# Fitting a helical minibinder to a DUF3168 protein

A protein surface that mixes oily side chains with acidic ones poses two problems at once. A binder has to cover the nonpolar patches closely, yet it pays a price for any charged group that it strips of water and leaves without a partner. The target here, a DUF3168 domain-containing protein from Enterococcaceae, presented such a mixture across a set of strands and their neighbouring loops.

Target sequence: MTFKDPYSELYEALFVTLEQTGYETYGHLPDDDASYPFVFLGEQWSKDRQTKTRTLGSTNIMIHVYDHDDKRRELNQVLADVRKIVHELHQTKNFNWLVTESSTEVIYENTTNFGTSLAHGVLDITLEFE

Starting minibinder, 66 residues long: SERRRRQFERFYRLGSRYLARQLARYLARRAASRDAGERERLDRQQDRRARNFAAYMRRLADRAFQ

In silico complex, binder last:
Amino acid sequence: MTFKDPYSELYEALFVTLEQTGYETYGHLPDDDASYPFVFLGEQWSKDRQTKTRTLGSTNIMIHVYDHDDKRRELNQVLADVRKIVHELHQTKNFNWLVTESSTEVIYENTTNFGTSLAHGVLDITLEFE
Amino acid sequence: SERRRRQFERFYRLGSRYLARQLARYLARRAASRDAGERERLDRQQDRRARNFAAYMRRLADRAFQ
């Protein structure tokens, strides 16, 4: 029986789905020629939980969206689309997933008009498999 | 390269602002919490954010300064 890594499987499924939706998606921060908006599928932190009969687990993933600071409606639409994708990803090839926590936040570099050039959306999402 | 150094500086600044806001929120929520389980969850979340950011900045710095 081949080992199946639920956390890597989830990461890959999210990456592919985001790209198929039409967003520029990166697993590493892009170079300075990146198009905005773009999605950065960040680091993943995972924890196994052993029960009497099987291993369960949870994972946290940070998904970042960057856009220009004067594109607030566009940024919010990208964040909404990403959130929908994550919440609708109930299954990957070998595992079932449930979102157990999520939060969304937007950071502006200078919210008081001191020359903010980018807006930074963050989705902090926790999922459990099986 | 100069492109990658500028990218490092920009992303460091953005990430640092995010972490600073999240630290302030974390401290306020932790101080208001009466549930030890909730406080432990909050502690793990904040630790994950810091570790993730440090890992990304290390990788970016390696590319920019190596």

All the structures and outcomes below are computed predictions, untested by experiment. In each round, a script made a replacement in the template, meaning the best design so far. The first template was the starting design, which could not be placed on the target with confidence.

## Round 1: L14G

The prediction for L14G, in the binder's first helix, was reduced affinity. Neither version had a reliable position on the target, so contacts could not explain the result. Glycine removes the nonpolar side chain and tends to loosen a helix, and either effect may have mattered. The starting design remained the template.

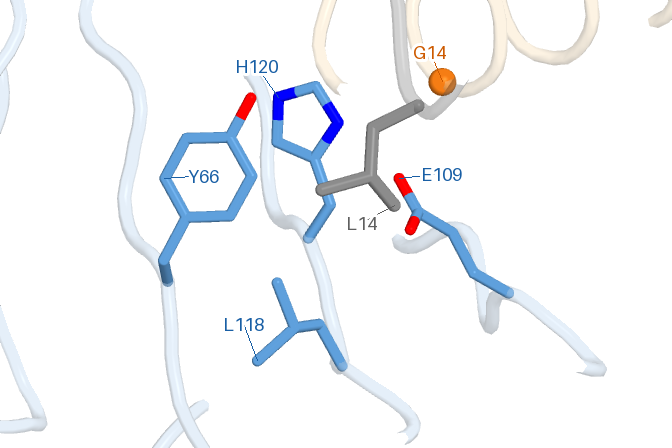
L14G, with the old side chain in gray, the new residue in orange, and target residues Y66, E109, L118 and H120 in blue. These views use one predicted model apiece and draw its polar contacts as dashes; the text goes by what most predictions agree on, which may be fewer bonds.

## Round 2: R3K

R3K gave a better predicted binder. The design now settled into a credible pose, with K3 of the first helix resting against target D32. A positive side chain suits that acidic loop, but arginine is positive too, so the contact did not reveal why lysine was preferred. R3K was carried forward.

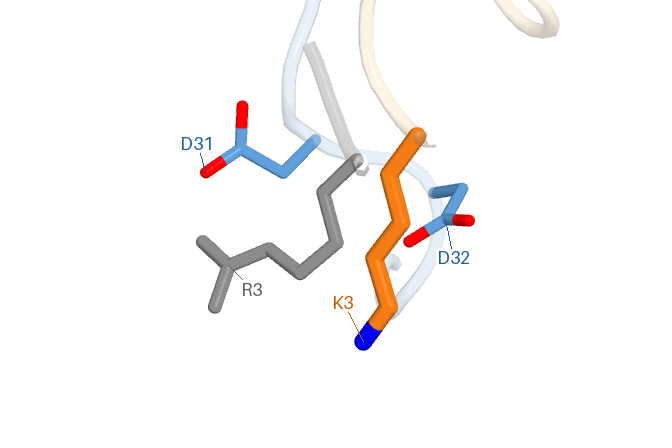
R3K beside target residues D31 and D32.

## Round 3: F11L

Modelled binding after F11L was worse than that of the template. Binder F11, in the first helix, had packed against target L29 and Y66, whereas the leucine variant could no longer be placed reliably. Leucine is also hydrophobic, which suggested that the size or flat shape of the ring mattered. F11 stayed.

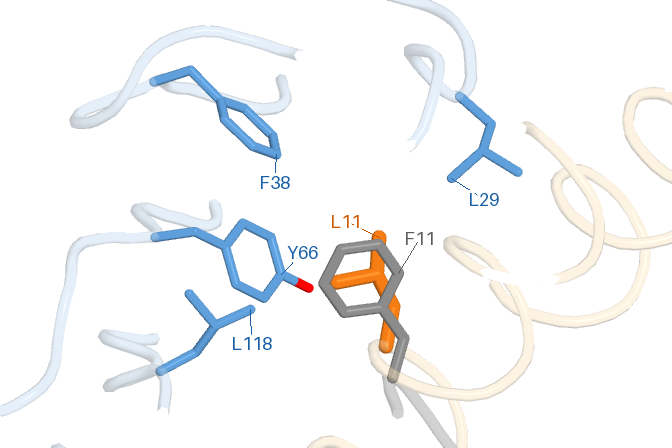
F11L among target residues L29, F38, Y66 and L118.

## Round 4: F8Y

F8Y left the design a stronger binder in the prediction. F8, in the first helix, had made no consistent contact with the target. Tyrosine lay against target L29 and hydrogen-bonded to the backbone of P30, so its added hydroxyl probably helped hold the ring at this loop.

Nearby contacts were reshuffled. Binder Q7 moved its hydrogen bond from the P30 backbone to target Y36, and binder S1 and R4 gained contacts with target D32. Salt bridges from binder R4 and R6 to the loop disappeared. F8Y joined the template.

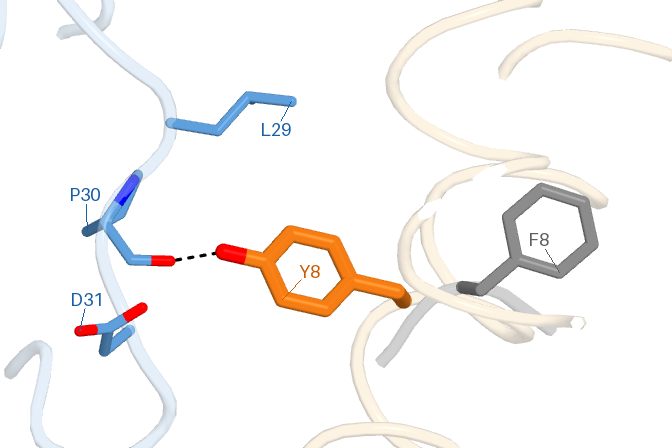
F8Y beside target residues L29, P30 and D31.

## Round 5: R10Q

With R10Q, the design was expected to bind the target more avidly. R10, in the first helix, had packed against target E109 and L118, formed a salt bridge with E109 and hydrogen-bonded to the T116 backbone. Glutamine preserved the packing and the backbone bond, and met E109 with a hydrogen bond instead. Apparently a neutral polar group was enough here. Binder R49 lost its packing against target D124, and R10Q was kept.

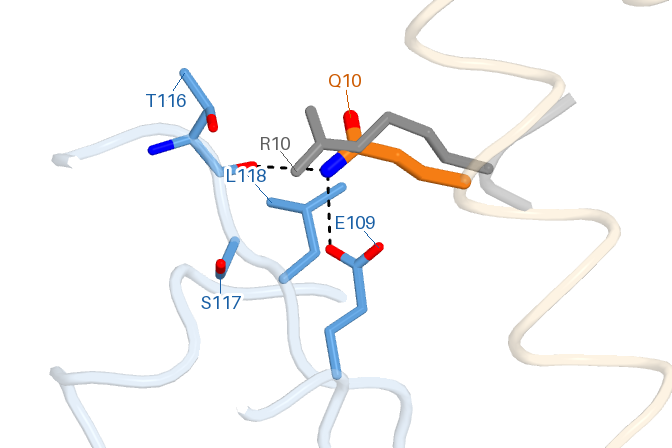
R10Q with target residues E109, T116, S117 and L118.

## Round 6: N52Q

Placed in the template, N52Q seemed favorable to predicted binding. N52, in the second helix, had hydrogen-bonded to target N60 and leaned on M62. Glutamine retained both interactions while also packing against target E43 and bonding to its backbone. The extra methylene plausibly gave the same amide chemistry a more useful reach. Binder R63 also came to rest on target L29, and N52Q was carried forward.

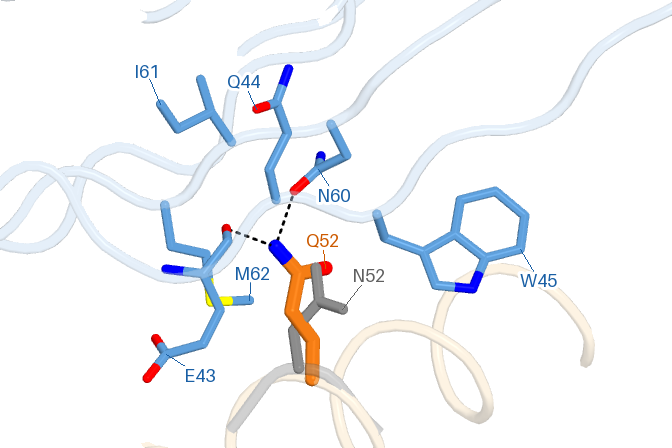
N52Q with target residues E43, W45, N60 and M62.

## Round 7: G15L

G15L was computed to reduce affinity. G15, in the first helix, had only grazed target H120, and leucine packed against it. New contacts appeared elsewhere, but binder F53 came off target H64 and binder R63 lost its bond to the target P30 backbone. Making room for leucine may have disturbed the seating of the second helix. Glycine was retained.

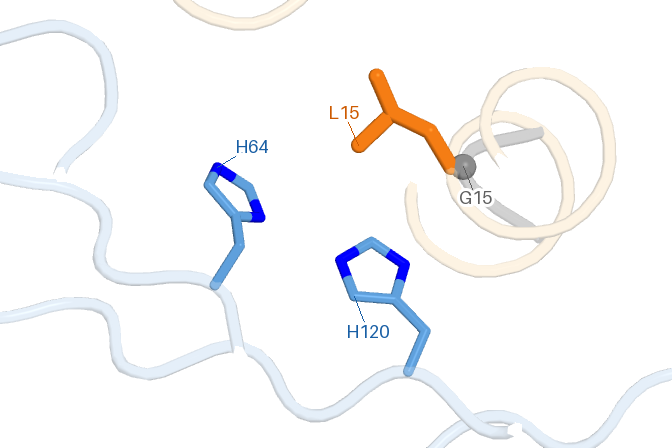
G15L beside target residues H64 and H120.

## Round 8: Q7F

Q7F made a far worse predicted binder. This first-helix position traded its hydrogen bond to target Y36 for packing against P30, D31 and D32. A phenyl ring cannot satisfy aspartate's need for polar partners, which probably made this a poor exchange. Binder Y8 and L14 also lost their packing against target L29 and L118, respectively. The template kept Q7.

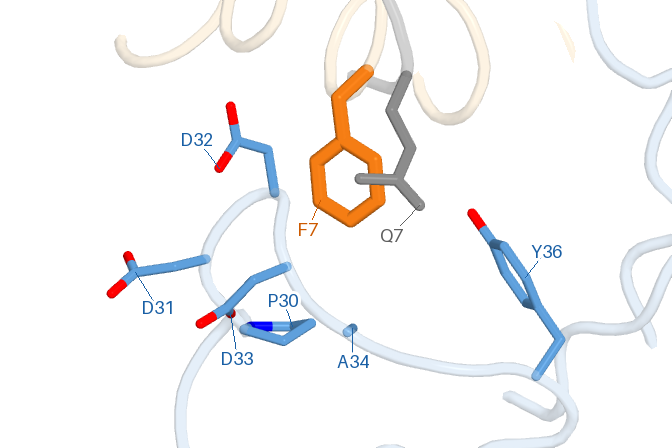
Q7F with target residues P30, D31, D32 and Y36.

## Round 9: R59Q

Predicted binding after R59Q fell far below that of the template. R59, in the second helix, had formed a salt bridge with target E43, while the shorter, neutral glutamine merely brushed H28 and L29. Binder Y8 also lost its hold on target L29 and P30. Unlike position 10, this position appeared to need arginine's charge or reach, and R59 stayed.

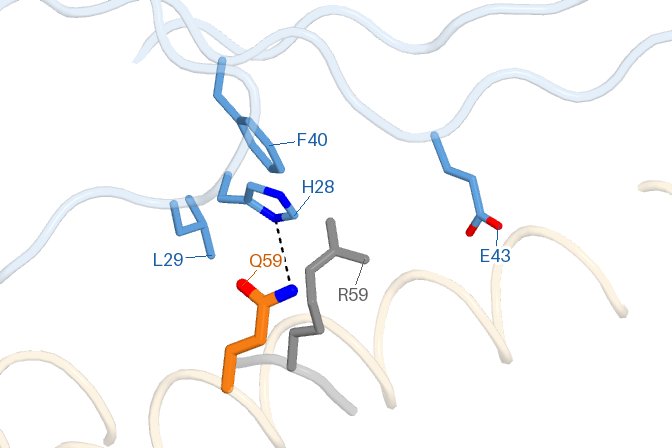
R59Q with target residues H28, L29, F40 and E43.

## Round 10: F11L

F11L, tried on the updated template, left it a much weaker binder in the model. By now F11 nestled against target F38, Y66 and L118, and with leucine the pose again became uncertain. The replacements accepted since round 3 had evidently not made the ring dispensable, and F11 was retained.

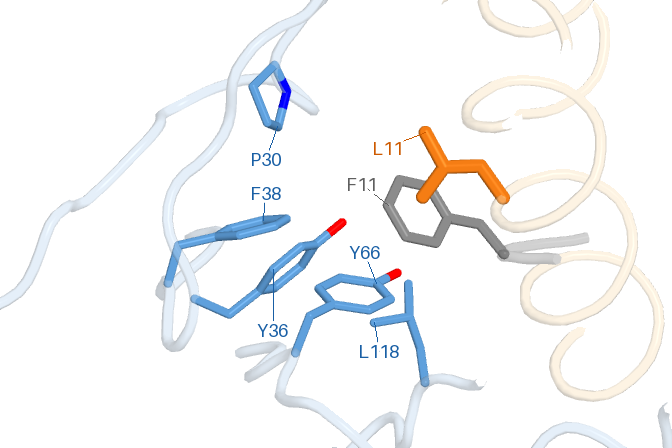
F11L among target residues P30, Y36, F38, Y66 and L118.

## Round 11: R48L

With R48L, the design was expected to bind far less avidly. R48, in the second helix, had lain against target W45 and N60, with a hydrogen bond to N60 and a salt bridge to D124. Leucine found no lasting partner, and the binder shifted on the target. Packing and polar contacts vanished together, so this round could not separate their contributions. The replacement was dropped.

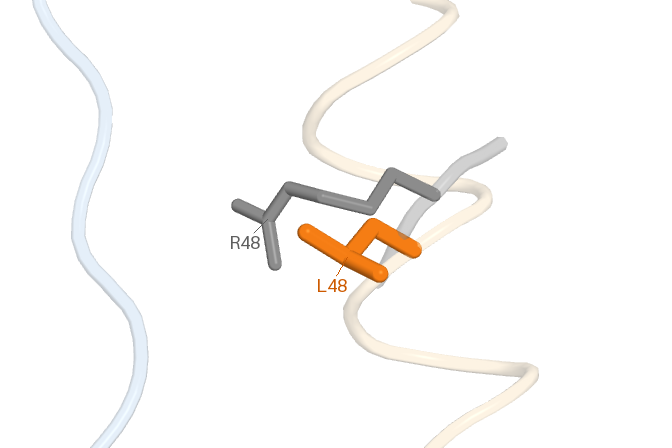
R48L, with the old binder laid onto the new pose and no target residue close enough to be drawn.

## Round 12: Y56F

In the model, Y56F appeared strongly unfavorable to binding. Y56, in the second helix, had fitted against target L29, F40, E43 and H64 and hydrogen-bonded to Y66. Phenylalanine kept only the L29 contact, and the pose moved. Since the two residues differ by just a hydroxyl, that group probably held the ring in position. Y56 stayed.

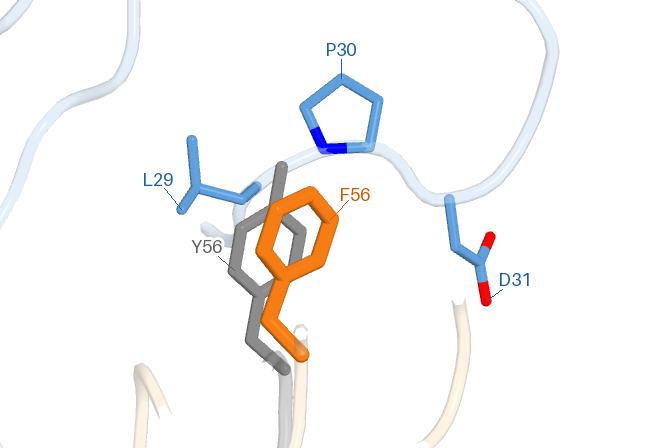
Y56F near target residues L29, P30 and D31, with the old binder laid onto the new pose.

## Round 13: F11K

The prediction for F11K was sharply reduced affinity. The packing of F11 against target F38, Y66 and L118 gave way to a complex with no dependable arrangement. Lysine would remove the ring and bring a charge into a largely nonpolar patch, both likely costs. The template was unchanged.

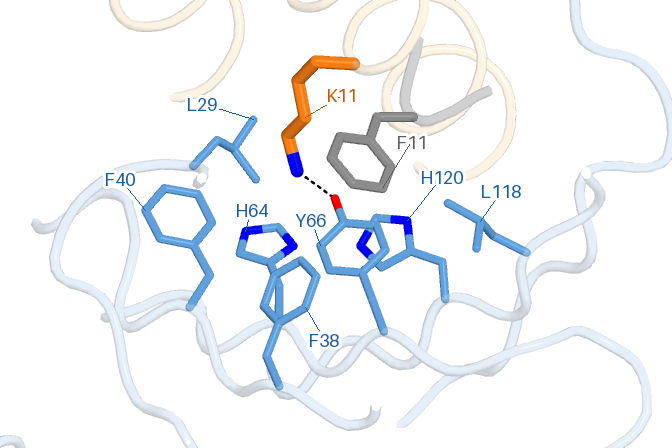
F11K among target residues including F38, F40, Y66 and L118.

## Round 14: F11I

F11I produced a far worse binder by prediction. Isoleucine still met target Y66 but no longer reached F38 or L118, and binder Y8 lost its loop contacts. Together with the leucine results, this suggested that a smaller aliphatic group could not span the patch as the ring did. F11 stayed.

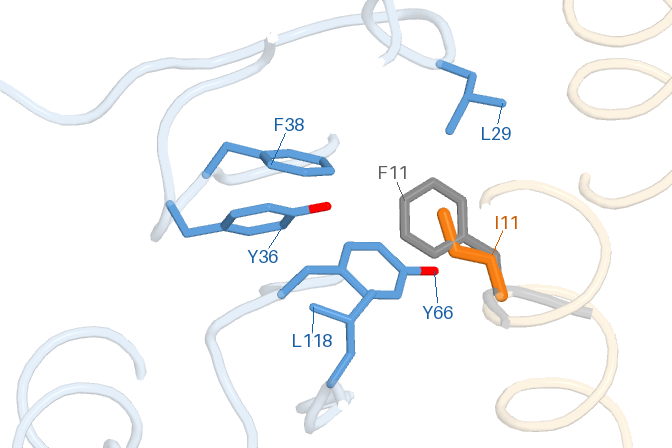
F11I with target residues L29, Y36, F38, Y66 and L118.

## Round 15: Y56R

Computed binding after Y56R was far worse than that of the template. Tyrosine had combined broad packing with a bond to target Y66, whereas the arginine variant had no trustworthy pose to inspect. Arginine can donate hydrogen bonds, but its long, positive side chain presumably fitted this site poorly. It was not adopted.

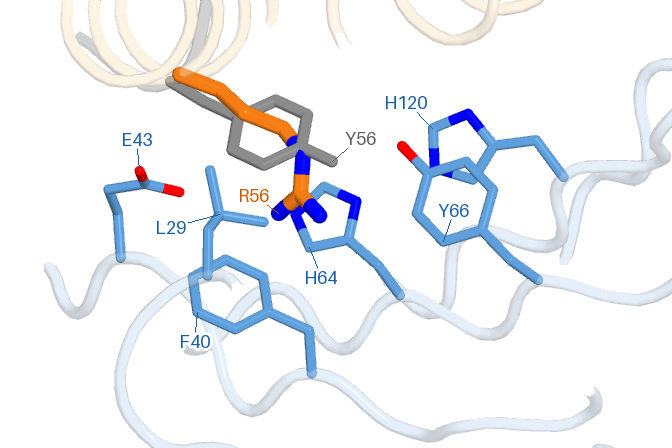
Y56R laid onto the earlier design's pose, with target residues including L29, F40, E43, H64 and Y66.

## Round 16: A55S

A55S left the design a weaker predicted binder. Both residues only skimmed target E43 from the second helix, so the local contacts did not explain the loss. Farther away, binder Q7 let go of target Y36, and binder Y8 of L29 and P30. Serine's lower preference for helices may have contributed. Alanine was kept.

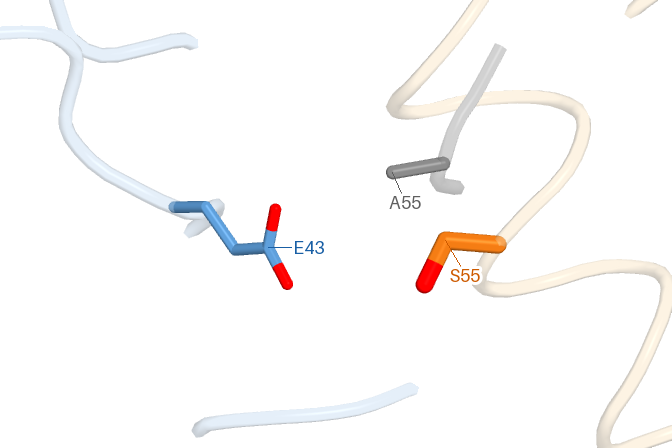
A55S beside target residue E43.

## Round 17: R48Y

With R48Y, the design was expected to bind about as well as before. Tyrosine gave up arginine's contacts with target N60 and D124 but still packed against W45, which leucine had failed to do. That packing may be the important feature, although the pose shifted and new contacts, such as a hydrogen bond from binder Y18 to target E43, could have compensated. With no clear gain, the template kept R48.

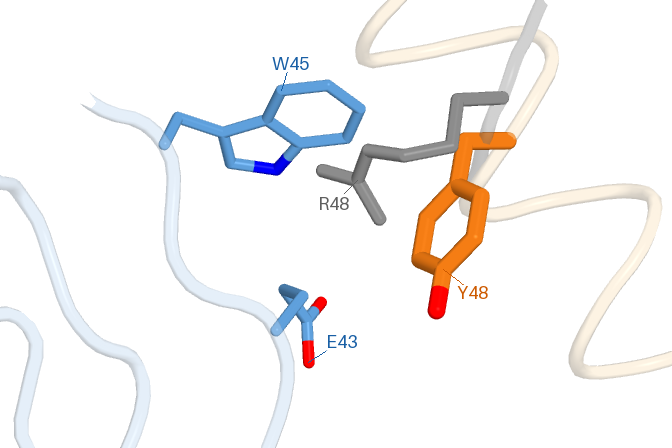
R48Y near target residues E43 and W45, with the old binder laid onto the new pose.

## Round 18: R25Y

Placed in the template, R25Y seemed highly unfavorable to modelled binding. R25, in the first helix, had formed a salt bridge with target E105, which tyrosine scarcely reached. The loop contacts of binder Q7 with target Y36, and of Y8 with L29 and P30, also disappeared. The charge pair probably helped seat the helix, and R25 stayed.

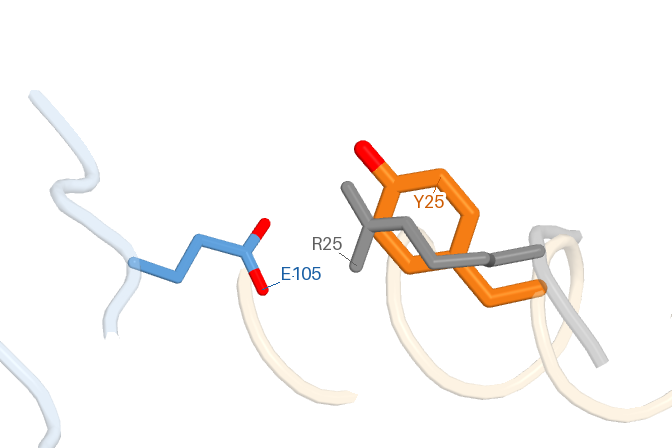
R25Y beside target residue E105.

## Round 19: Y56E

Y56E was predicted to reduce affinity. Glutamate packed against target H28, L29 and F40 and hydrogen-bonded to H28 and the L29 backbone, but lacked tyrosine's contacts with E43, H64 and Y66. Keeping F40 and finding new polar partners may explain why the loss was milder than with phenylalanine or arginine. The template kept Y56.

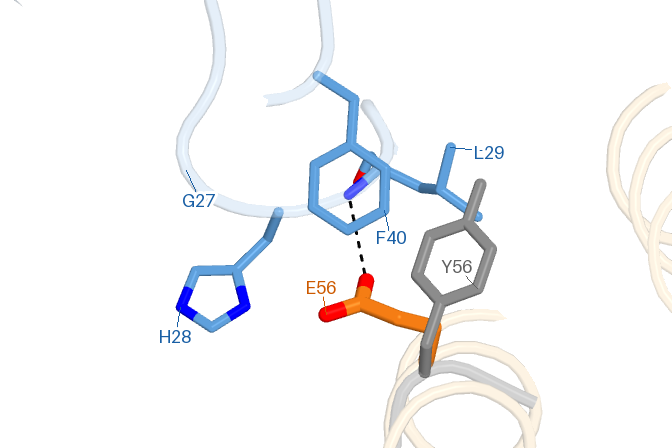
Y56E near target residues G27, H28, L29 and F40, with the old binder laid onto the new pose.

## The resulting design

The best design overall was the one from round 6, carrying R3K, F8Y, R10Q and N52Q. It was predicted to bind far better than the starting design, and its interface was modelled with confidence.

Final sequence: SEKRRRQYEQFYRLGSRYLARQLARYLARRAASRDAGERERLDRQQDRRARQFAAYMRRLADRAFQ

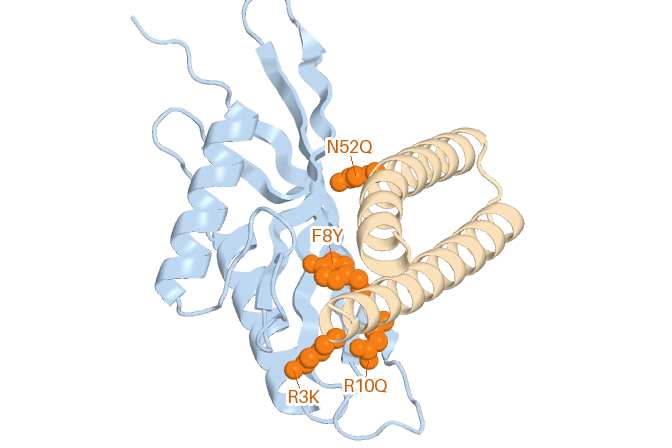
The whole final complex, with the target in pale blue, the binder in pale orange, and the side chains changed by R3K, F8Y, R10Q and N52Q as orange spheres.

## What this target wants from a binder

The predictions favored an aromatic anchor on each helix: binder F11 against target F38, Y66 and L118, and binder Y56 against L29, F40, E43 and H64, with a hydrogen bond to Y66. Every replacement tried at either position was worse. Binder L14 also packed broadly in the final complex, including against target Y66, I107 and L118, while position 48 accepted arginine or tyrosine, both of which reached target W45.

Around that core, the predictions favored polar groups matched to particular partners. Arginines at binder positions 25 and 59 paired with target E105 and E43, and lysine at position 3 ended up in a salt bridge with target D33. Glutamine suited positions 7, 10 and 52, bonding to target Y36, E109 and N60, respectively, and tyrosine at position 8 reached the target P30 backbone.

The changes to avoid were removing an anchor's ring or the Y56 hydroxyl, giving up the salt bridges at 25 and 59, and putting phenylalanine at 7 or leucine at 48. Glycine at 14, leucine at 15 and serine at 55 were also disfavored. Added bulk alone did not ensure better predicted binding, and the gains came from modest replacements that placed polar groups beside suitable partners.